# An antibody Fv against an olive cadherin domain-containing protein

A methionine at the end of a helix was the most distinctive residue of the site, its flexible, nonpolar side chain lying next to a charged aspartate. It belonged to a cadherin domain-containing protein from Olea europaea subsp. europaea, and the binder was an antibody Fv. Nothing was tested at the bench, so every structure and every effect on binding is a model's prediction.

Target sequence: MGLIHVCLLNGSQVSLVLIDRSCGYLRFVDTVMKEFSFDPAKVAVTMKYVLNSDLPPITIKSDENVLSYMVLKDMSHDPAKYPIRIEVTTADIEKQPIALSIDVQSNEHGFH

Starting design: VH: EVKLLESGPGLVAPSESLSITCTISGFSITSYSFSWIRQPPGKGLEWLGVITARGTTYFNSLFKSRLSITRDNSKSQVFLEMDSLQTDDTAMYYCAKVYLETLTFYWGQGTSVTVSS VL: EIVMTQSPKFMSTSIGDRVNITCKATQNNTLAITWYQQKPGQSPQALIFLNSRRDTGVPARFTGSGSGTDFTLTINNVKSEDLADYFCLQFLFLHLTFGSGTKLEIK

Backbone model:
Amino acid sequence: MGLIHVCLLNGSQVSLVLIDRSCGYLRFVDTVMKEFSFDPAKVAVTMKYVLNSDLPPITIKSDENVLSYMVLKDMSHDPAKYPIRIEVTTADIEKQPIALSIDVQSNEHGFH
Amino acid sequence: EVKLLESGPGLVAPSESLSITCTISGFSITSYSFSWIRQPPGKGLEWLGVITARGTTYFNSLFKSRLSITRDNSKSQVFLEMDSLQTDDTAMYYCAKVYLETLTFYWGQGTSVTVSS
Amino acid sequence: EIVMTQSPKFMSTSIGDRVNITCKATQNNTLAITWYQQKPGQSPQALIFLNSRRDTGVPARFTGSGSGTDFTLTINNVKSEDLADYFCLQFLFLHLTFGSGTKLEIK
């Protein structure tokens, strides 16, 4: 249907996954969390890729950023091209109990 | 030499459909994406949409309901269809090869389309 | 909803002058800017891509600069052959947006 190969880099770990081209940001983050067995209550991820060495790395932080990345991948032939580098950080000091719904008011008490 | 040559009807009556063919020579198109762009007289450029090497299409939302983009790799051709033309659809229509590494277009010569009764 | 505001709309200049043409994005999420030159009766030709890199064969007097929301094409030592319309193009994949254009006239 609308699946795109996405290469994920977590340090020395490499994973090639299939993600629906219509995937939103929160679902994309959830996919990454599950792939590397991250606990979203304890960590946050930052996702970056290099389009061209003449540009700084591009950060994926919104639905529009995911869509832009998926279009780029769809226009490319190599399923491993434009790998996403995963950067993991400890969750914010204001962390909340685990809430996986997008209708959670995360801008006050959660993290993304 | 790489060439993109657009061929269209020239004149279209209002409410009718537009069909433009982009014929590509100088390379195999199977690995490349192509965009359609138009330029109304004396005005700026408007991106219409793109077809990927795999045949997936993405459209400018302003035109999405009226557009179809298809390709025939064996004939080295890309096609634009636009429905329900009105006089403000009068423009120069371009096909363009997408260069992903540089985020730029290589433009065809363009074909003029006039919508008039 | 993403707009590229290009200015000036028209510019009249003399041979040897320095010209600045600007594009401003409404959001700070632009991947890259490409600058195009369109001479009368011709299709657009790339000048600058990836914000600041000149295309093959483009004279060094054309330079691109800027980041974030503000981007500039500079033409140093303007020549008569620079009579053209100039456009920026913003790449955000599904939001490919051209600037409104600048007509450069030579006195």
């Amino acid at each position: 249907m609308g699946l795109i190969h996405v290469c994920l880099l977590n340090g020395s770990q490499v994973s090639l996954v299939l993600i629906d081209r219509s995937c939103g940001y929160l679902r994309f983050v959830d996919t990454v969390m599950k792939e590397f067995s991250f606990d979203p209550a304890k960590v946050a991820v930052t996702m970056k890729y290099v389009l061209n060495s003449d540009l700084p790395p591009i950060t994926i932080k919104s639905d529009e950023n995911v869509l832009s990345y998926m279009v780029l991948k769809d226009m490319s032939h190599d399923p491993a091209k434009y790998p996403i580098r995963i950067e993991v950080t400890t969750a914010d000091i204001e962390k909340q109990p685990i809430a996986l719904s997008i209708d959670v008011q995360s801008n006050e008490h959660g993290f993304h | 030499e790489v060439k993109l040559l657009e061929s269209g009807p020239g004149l279209v009556a209002p409410s009718e459909s537009l069909s433009i063919t982009c014929t590509i020579s100088g390379f195999s198109i199977t690995s490349y994406s192509f965009s359609w762009i138009r330029q109304p007289p004396g005005k700026g450029l408007e991106w219409l949409g793109v077809i990927t090497a795999r045949g997936t299409t993405y459209f400018n939302s302003l035109f999405k309901s009226r557009l179809s983009i298809t390709r025939d790799n064996s004939k080295s051709q890309v096609f634009l269809e636009m429905d329900s033309l009105q006089t403000d659809d009068t423009a120069m229509y371009y096909c363009a090869k997408v260069y992903l590494e540089t985020l730029t277009f290589y433009w065809g010569q363009g074909t003029s389309v006039t919508v008039s009764s | 909803e993403i707009v590229m505001t290009q200015s000036p709309k028209f510019m009249s200049t003399s041979i040897g002058d320095r010209v600045n043409i600007t594009c401003k994005a409404t959001q700070n999420n632009t991947l890259a800017i490409t600058w195009y030159q369109q001479k009368p009766g011709q299709s657009p030709q790339a000048l600058i891509f990836l914000n600041s890199r000149r295309d093959t064969g483009v004279p060094a007097r054309f330079t691109g600069s800027g980041s974030g929301t503000d981007f500039t094409l500079t033409i140093n030592n303007v020549k008569s052959e620079d009579l053209a319309d100039y456009f920026c193009l913003q790449f955000l994949f599904l939001h490919l947006t051209f600037g409104s254009g600048t007509k450069l006239e030579i006195k």

Numbering runs sequentially along each chain and follows no antibody scheme. Binder residues are marked heavy or light, and unmarked residues belong to the target. Each trial began from the working design, the best found up to that point.

## 1. Heavy S33W

Judged against the starting design, the heavy S33W variant's predicted hold on the target was far looser. The serine, in CDR-H1, had only grazed M75. With tryptophan there, the complex could not be modelled reliably, so the new contacts were unknown. The large indole ring probably needed more room than this position offered. The edit was dropped.

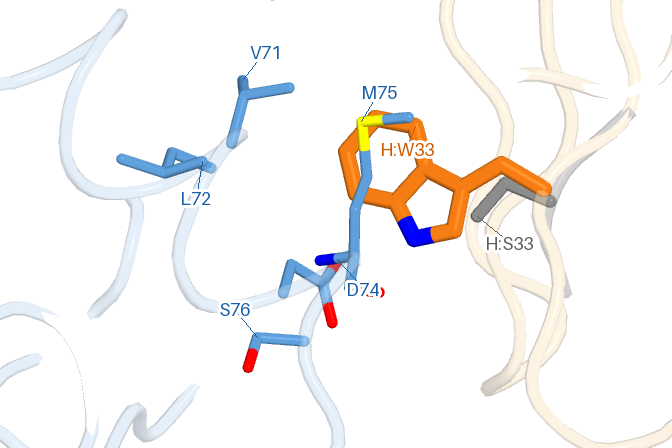
Heavy S33W laid onto the earlier design's pose, with the old side chain gray, the new one orange, and target V71, L72, D74, M75 and S76 blue. These views use one predicted model apiece and draw its polar contacts as dashes; the text follows the consensus of the predictions, so the two can differ.

## 2. Heavy S31N and L103M

Heavy S31N and heavy L103M, applied together, yielded a binder predicted to be about equivalent to the working design. Heavy N31 still lay against H77, although the hydrogen bond from its backbone was lost. In CDR-H3, methionine covered L51 as leucine had, a conservative exchange of nonpolar side chains, and light H95 gained contact with E64. Neither edit was kept.

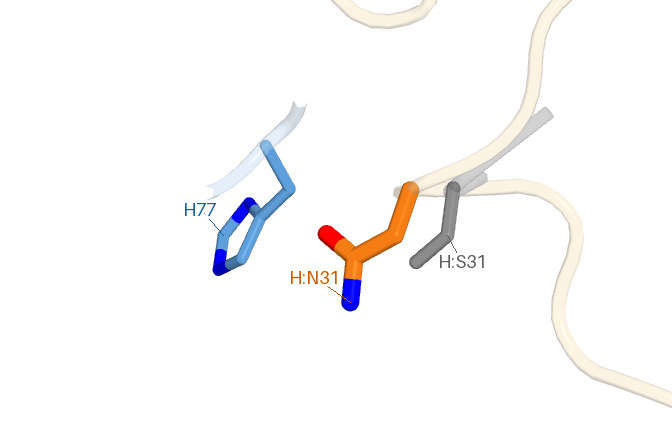
Heavy S31N beside target H77.

## 3. Heavy S33N and light R53K

With heavy S33N and light R53K included, the binder was expected to outbind the working design. Where serine had scarcely reached M75, heavy N33 rested against it and hydrogen-bonded to its backbone. Light K53, in CDR-L2, preserved the arginine's salt bridge to D54 and fitted more closely against that residue. Heavy S31 lost its backbone hydrogen bond to H77.

A short amide suits an exposed peptide group, and lysine suits a carboxylate, so either edit could have supplied the gain. Both were carried forward.

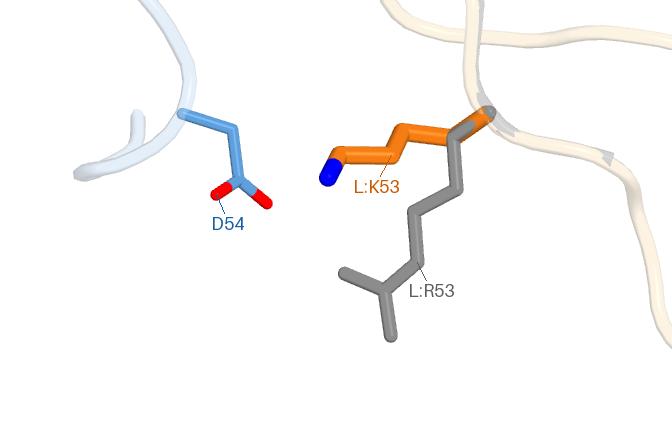
Light R53K beside target D54.

## 4. Heavy R54Y, T56S and Y58K, and light L92Q

The combination of heavy R54Y, heavy T56S, heavy Y58K and light L92Q was predicted to compromise binding severely. In CDR-H2, heavy Y58 had hydrogen-bonded to R21 and D74 while lying against V71, and heavy T56 had also met D74. Heavy R54 and light L92 had made only glancing contacts.

No trustworthy arrangement emerged for the variant. Trading the tyrosine ring for a positive charge near R21 was a plausible cause, but it could not be separated from the other edits. All were discarded.

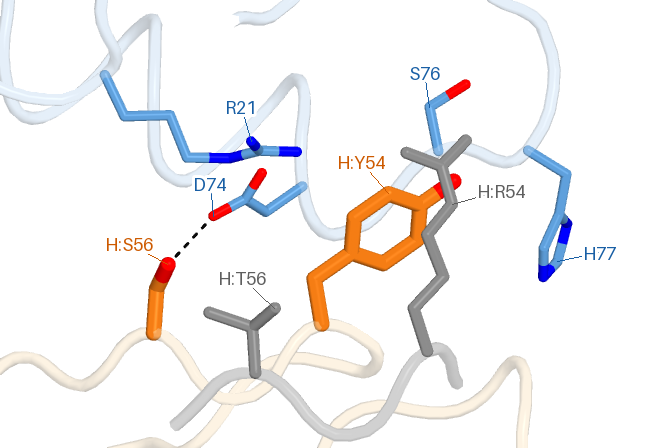
Heavy R54Y and T56S near target R21, D74, S76 and H77.

## 5. Light N29Y, N51Y and K53E

The light-chain edits N29Y, N51Y and K53E lowered predicted affinity. Light Y29 brushed N65 instead of E64, light Y51 settled against L55, and heavy S31 recovered its hydrogen bond to H77. Light E53, however, lost the salt bridge to D54 and found no lasting partner. Placing one carboxylate near another may have outweighed the added contacts. The working design stayed as it was.

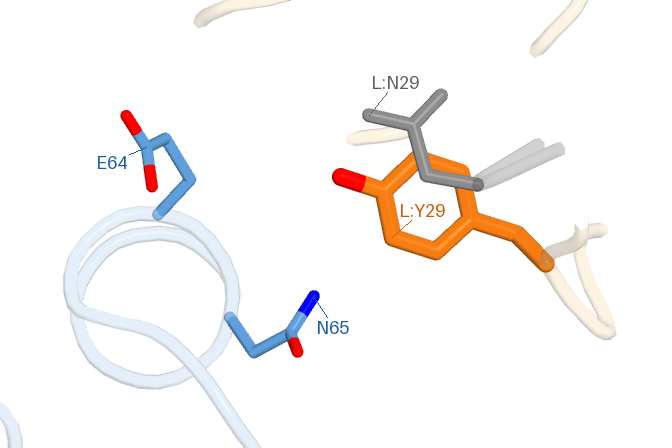
Light N29Y near target E64 and N65.

## 6. Heavy T56N

Compared with the working design, the heavy T56N variant had a firmer computed hold on the target. Threonine had simply leaned on D74, whereas asparagine hydrogen-bonded to it and reached R21 as well. Its neighbours responded: heavy T52 gained a hydrogen bond to D74, and heavy R54 formed a salt bridge with that aspartate and a hydrogen bond to its backbone.

This lone edit apparently helped CDR-H2 gather donors around the carboxylate, which needs such partners to replace the water it sheds on binding. It was kept.

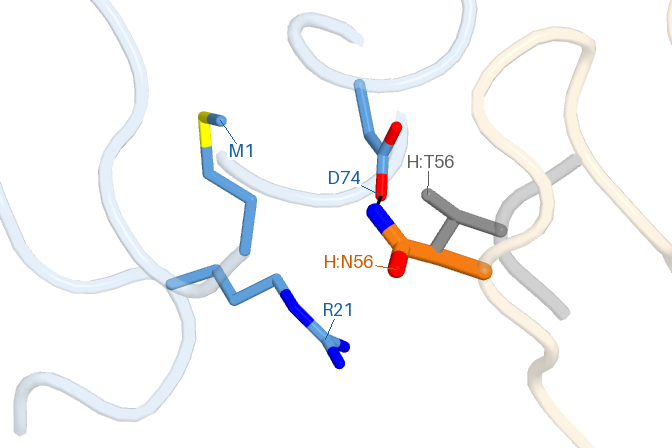
Heavy T56N with target M1, R21 and D74.

## 7. Heavy Y58H

Heavy Y58H yielded a looser binder in the prediction. Histidine preserved the contact with V71 and the hydrogen bond to D74, but it lost the bond to R21 and the close fit against D74. Light F93 also slipped off M75. The shorter ring probably could not span the helix surface and the charged pair as tyrosine did, and tyrosine was retained.

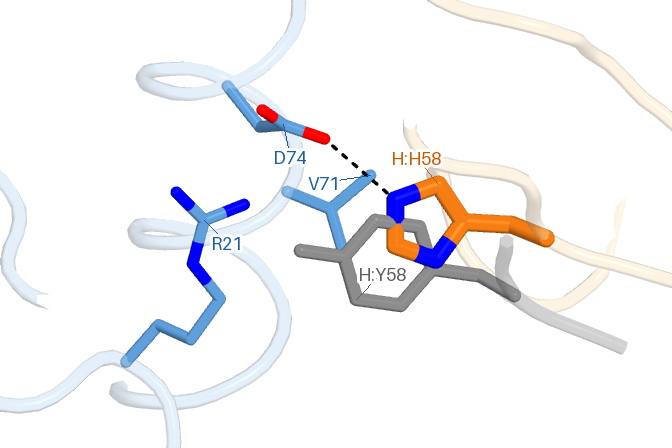
Heavy Y58H with target R21, V71 and D74.

## 8. Heavy N33Y and light L94I

Carrying heavy N33Y and light L94I, the binder was expected to underperform the working design by a wide margin. Heavy Y33 still touched M75 and bonded to its backbone, and light I94 still met L67 and V71. Elsewhere, heavy T52 lost its hydrogen bond to D74 and heavy L100 left S76.

These changes hardly explained so large a fall. Taken with the tryptophan trial, the result suggested crowding at heavy position 33, though the isoleucine may have contributed. Both edits were dropped.

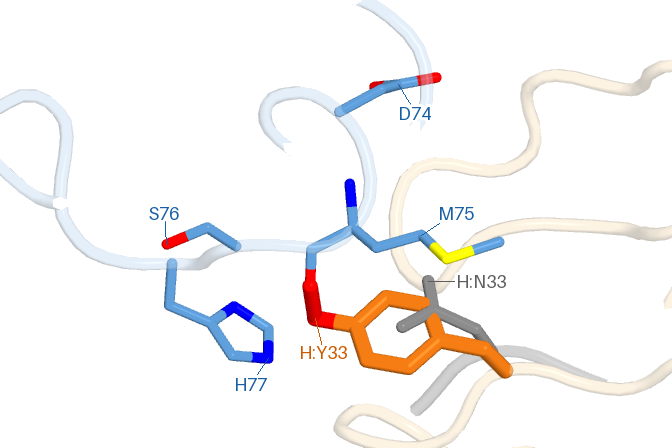
Heavy N33Y among target D74, M75, S76 and H77.

## 9. Heavy T52S and light L31N

With heavy T52S and light L31N made, modelled binding was essentially untouched. Serine gave up the threonine's close fit against D74 and M75 but kept the hydrogen bond to D74, hinting that the hydroxyl mattered more than the methyl group. Light position 31 skimmed L55 both before and after. Neither edit was adopted.

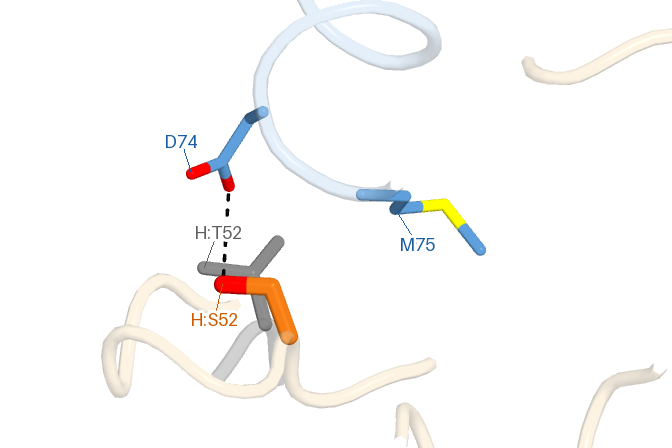
Heavy T52S beside target D74 and M75.

## 10. Heavy S31N and N33S

The heavy S31N and N33S edits compromised predicted affinity. Heavy N31 stayed against H77 without the backbone hydrogen bond, while heavy S33 lost the bond to the M75 backbone and fell almost out of reach. Since heavy S31N had been tolerated in trial 2, shortening heavy N33 was the likelier cause. That position seemed to need more reach than serine and less bulk than an aromatic ring. The pair was set aside.

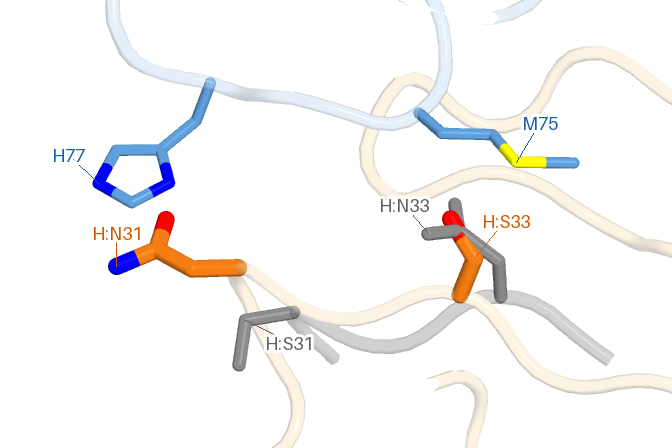
Heavy S31N and N33S with target M75 and H77.

## 11. Heavy T52N and N56Y

Set against the working design, the variant with heavy T52N and N56Y had a looser predicted hold. Heavy N52 stayed on M75 but bonded to the backbone of D74 instead of its side chain. Heavy Y56 touched R21 and abandoned D74. Light N29 gained a hydrogen bond to the T59 backbone and light L92 met S68, while heavy L100 lost S76. The new contacts apparently did not repay the loss of donors around the carboxylate, and the edits were rejected.

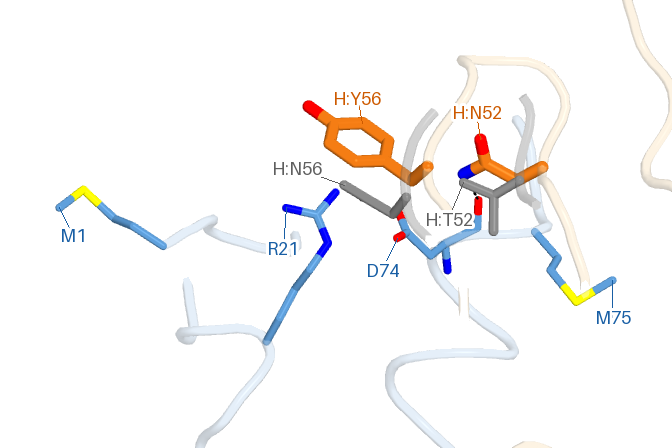
Heavy T52N and N56Y with target M1, R21, D74 and M75.

## 12. Heavy S31N and A53N, and light L92N and H95S

Heavy S31N, heavy A53N, light L92N and light H95S together yielded a binder computed to be tighter. Heavy A53 had only brushed H77, but asparagine there hydrogen-bonded to the backbone of D74 and M75. In CDR-L3, light N92 bonded through its own backbone to S68, where leucine had made no stable contact.

Heavy N31 again lacked the backbone bond to H77, and light S95 lost the histidine's faint contact with E64. Heavy L100 gained L72, light F93 gained L51, and light L94 exchanged V71 for E64. The new hydrogen bonds offered a reasonable explanation, although no single edit could be credited. The whole set entered the working design.

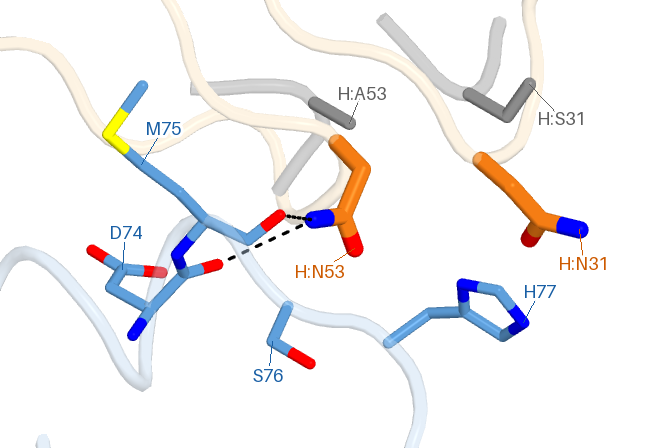
Heavy A53N and S31N with target D74, M75, S76 and H77.

## 13. Light L31K, S52T and L94P

With light L31K, S52T and L94P included, the binder was expected to track the working design closely. Light K31 largely withdrew from I58, and light position 52 remained out of steady contact. Light P94 kept L67 and touched V71 in place of E64 and S68. Light N92 now bonded to S68 through its side chain, and light F93 did so through its backbone while losing L51 and L72. Gains and losses seemed to cancel, and none of the edits was kept.

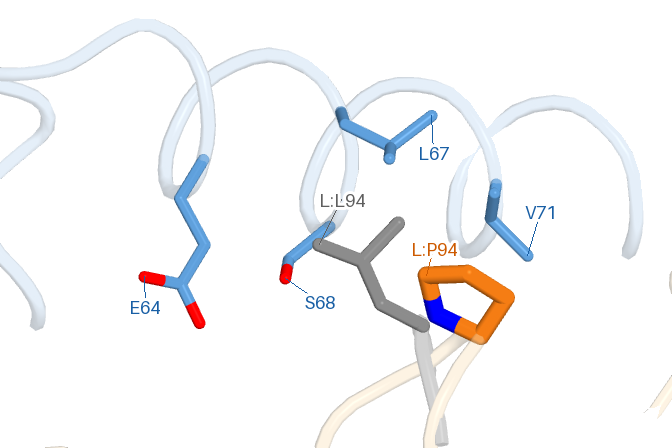
Light L94P near target E64, L67, S68 and V71.

## 14. Heavy L103Y and light L50Q

Making heavy L103Y and light L50Q was predicted to weaken binding. Heavy L103 had rested on L51, but tyrosine found no stable contact. Light L50 had covered N52 and L55, whereas glutamine only grazed N52. Both edits brought polar groups toward the leucines of this target loop, which probably preferred nonpolar partners. Both were discarded.

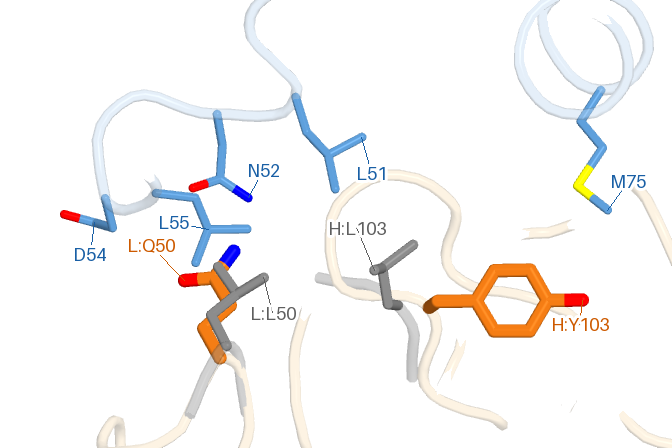
Light L50Q and heavy L103Y with target L51, N52, D54, L55 and M75.

## 15. Light N29V, L50F and L94P

The light N29V, L50F and L94P edits boosted predicted affinity. Light F50 kept N52 and L55 and extended to L51. Light V29 gave up a marginal contact with E64, and light P94 held L67 while releasing E64 and S68.

Heavy N31 gained a backbone hydrogen bond to H77, heavy Y58 reached L67, and light N92 switched to its side chain to bond with S68. Heavy L100 lost L72, and heavy E101 lost its backbone bond to N52. Broader nonpolar coverage by phenylalanine was a plausible source of the gain, though it was never tested alone. All these edits were kept.

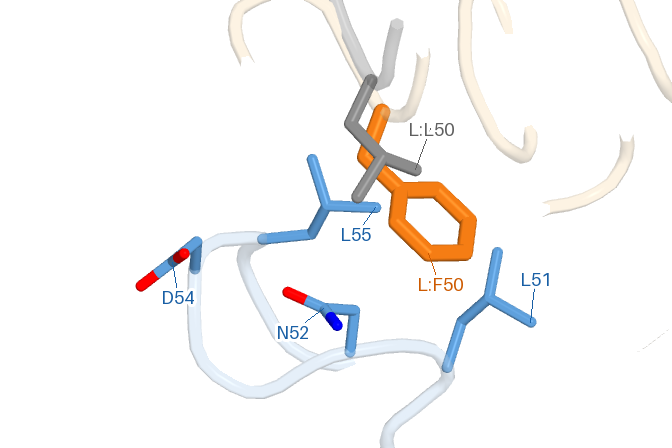
Light L50F with target L51, N52, D54 and L55.

## The resulting design

The design from trial 15 was the best overall, predicted to bind far better than the start, and its interface was modelled with confidence. It carried heavy S31N, S33N, A53N and T56N, with light N29V, L50F, R53K, L92N, L94P and H95S.

Final design: VH: EVKLLESGPGLVAPSESLSITCTISGFSITNYNFSWIRQPPGKGLEWLGVITNRGNTYFNSLFKSRLSITRDNSKSQVFLEMDSLQTDDTAMYYCAKVYLETLTFYWGQGTSVTVSS VL: EIVMTQSPKFMSTSIGDRVNITCKATQNVTLAITWYQQKPGQSPQALIFFNSKRDTGVPARFTGSGSGTDFTLTINNVKSEDLADYFCLQFNFPSLTFGSGTKLEIK

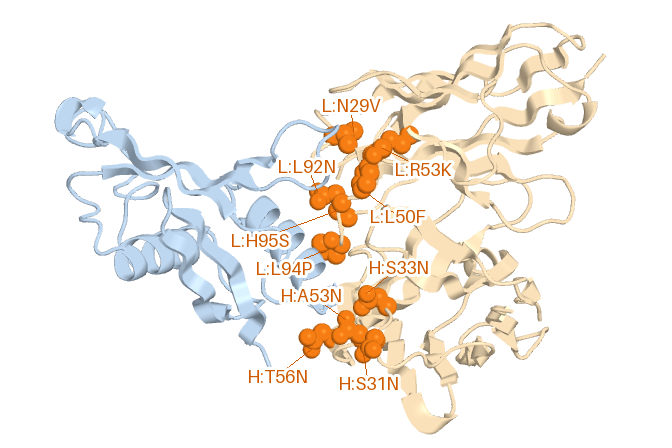
The final complex, with the target pale blue, the binder pale orange, and side chains that differ from the start as orange spheres.

## What the target wanted from a binder

The predictions favored compact hydrogen-bonding side chains around D74 and M75. Asparagines at heavy 33 and 53 engaged the target backbone, while a small hydroxyl at heavy 52, asparagine at heavy 56 and arginine at heavy 54 surrounded the carboxylate. Tyrosine at heavy 58 linked R21 and D74 to the nonpolar face of the helix.

Around L51 and L55 they favored nonpolar partners, namely phenylalanine at light 50 and leucine or methionine at heavy 103, with a positive charge at light 53 facing D54. Heavy L100 and light F93 covered M75, and light N92 offered an amide to S68.

The changes to avoid were aromatic bulk at heavy 33, loss of the tyrosine at heavy 58, removal of donors from D74, an acid opposite D54, and polar groups against the leucine patch. Only heavy S33W, T56N and Y58H were tried alone, so the other preferences remained inferences from combined edits.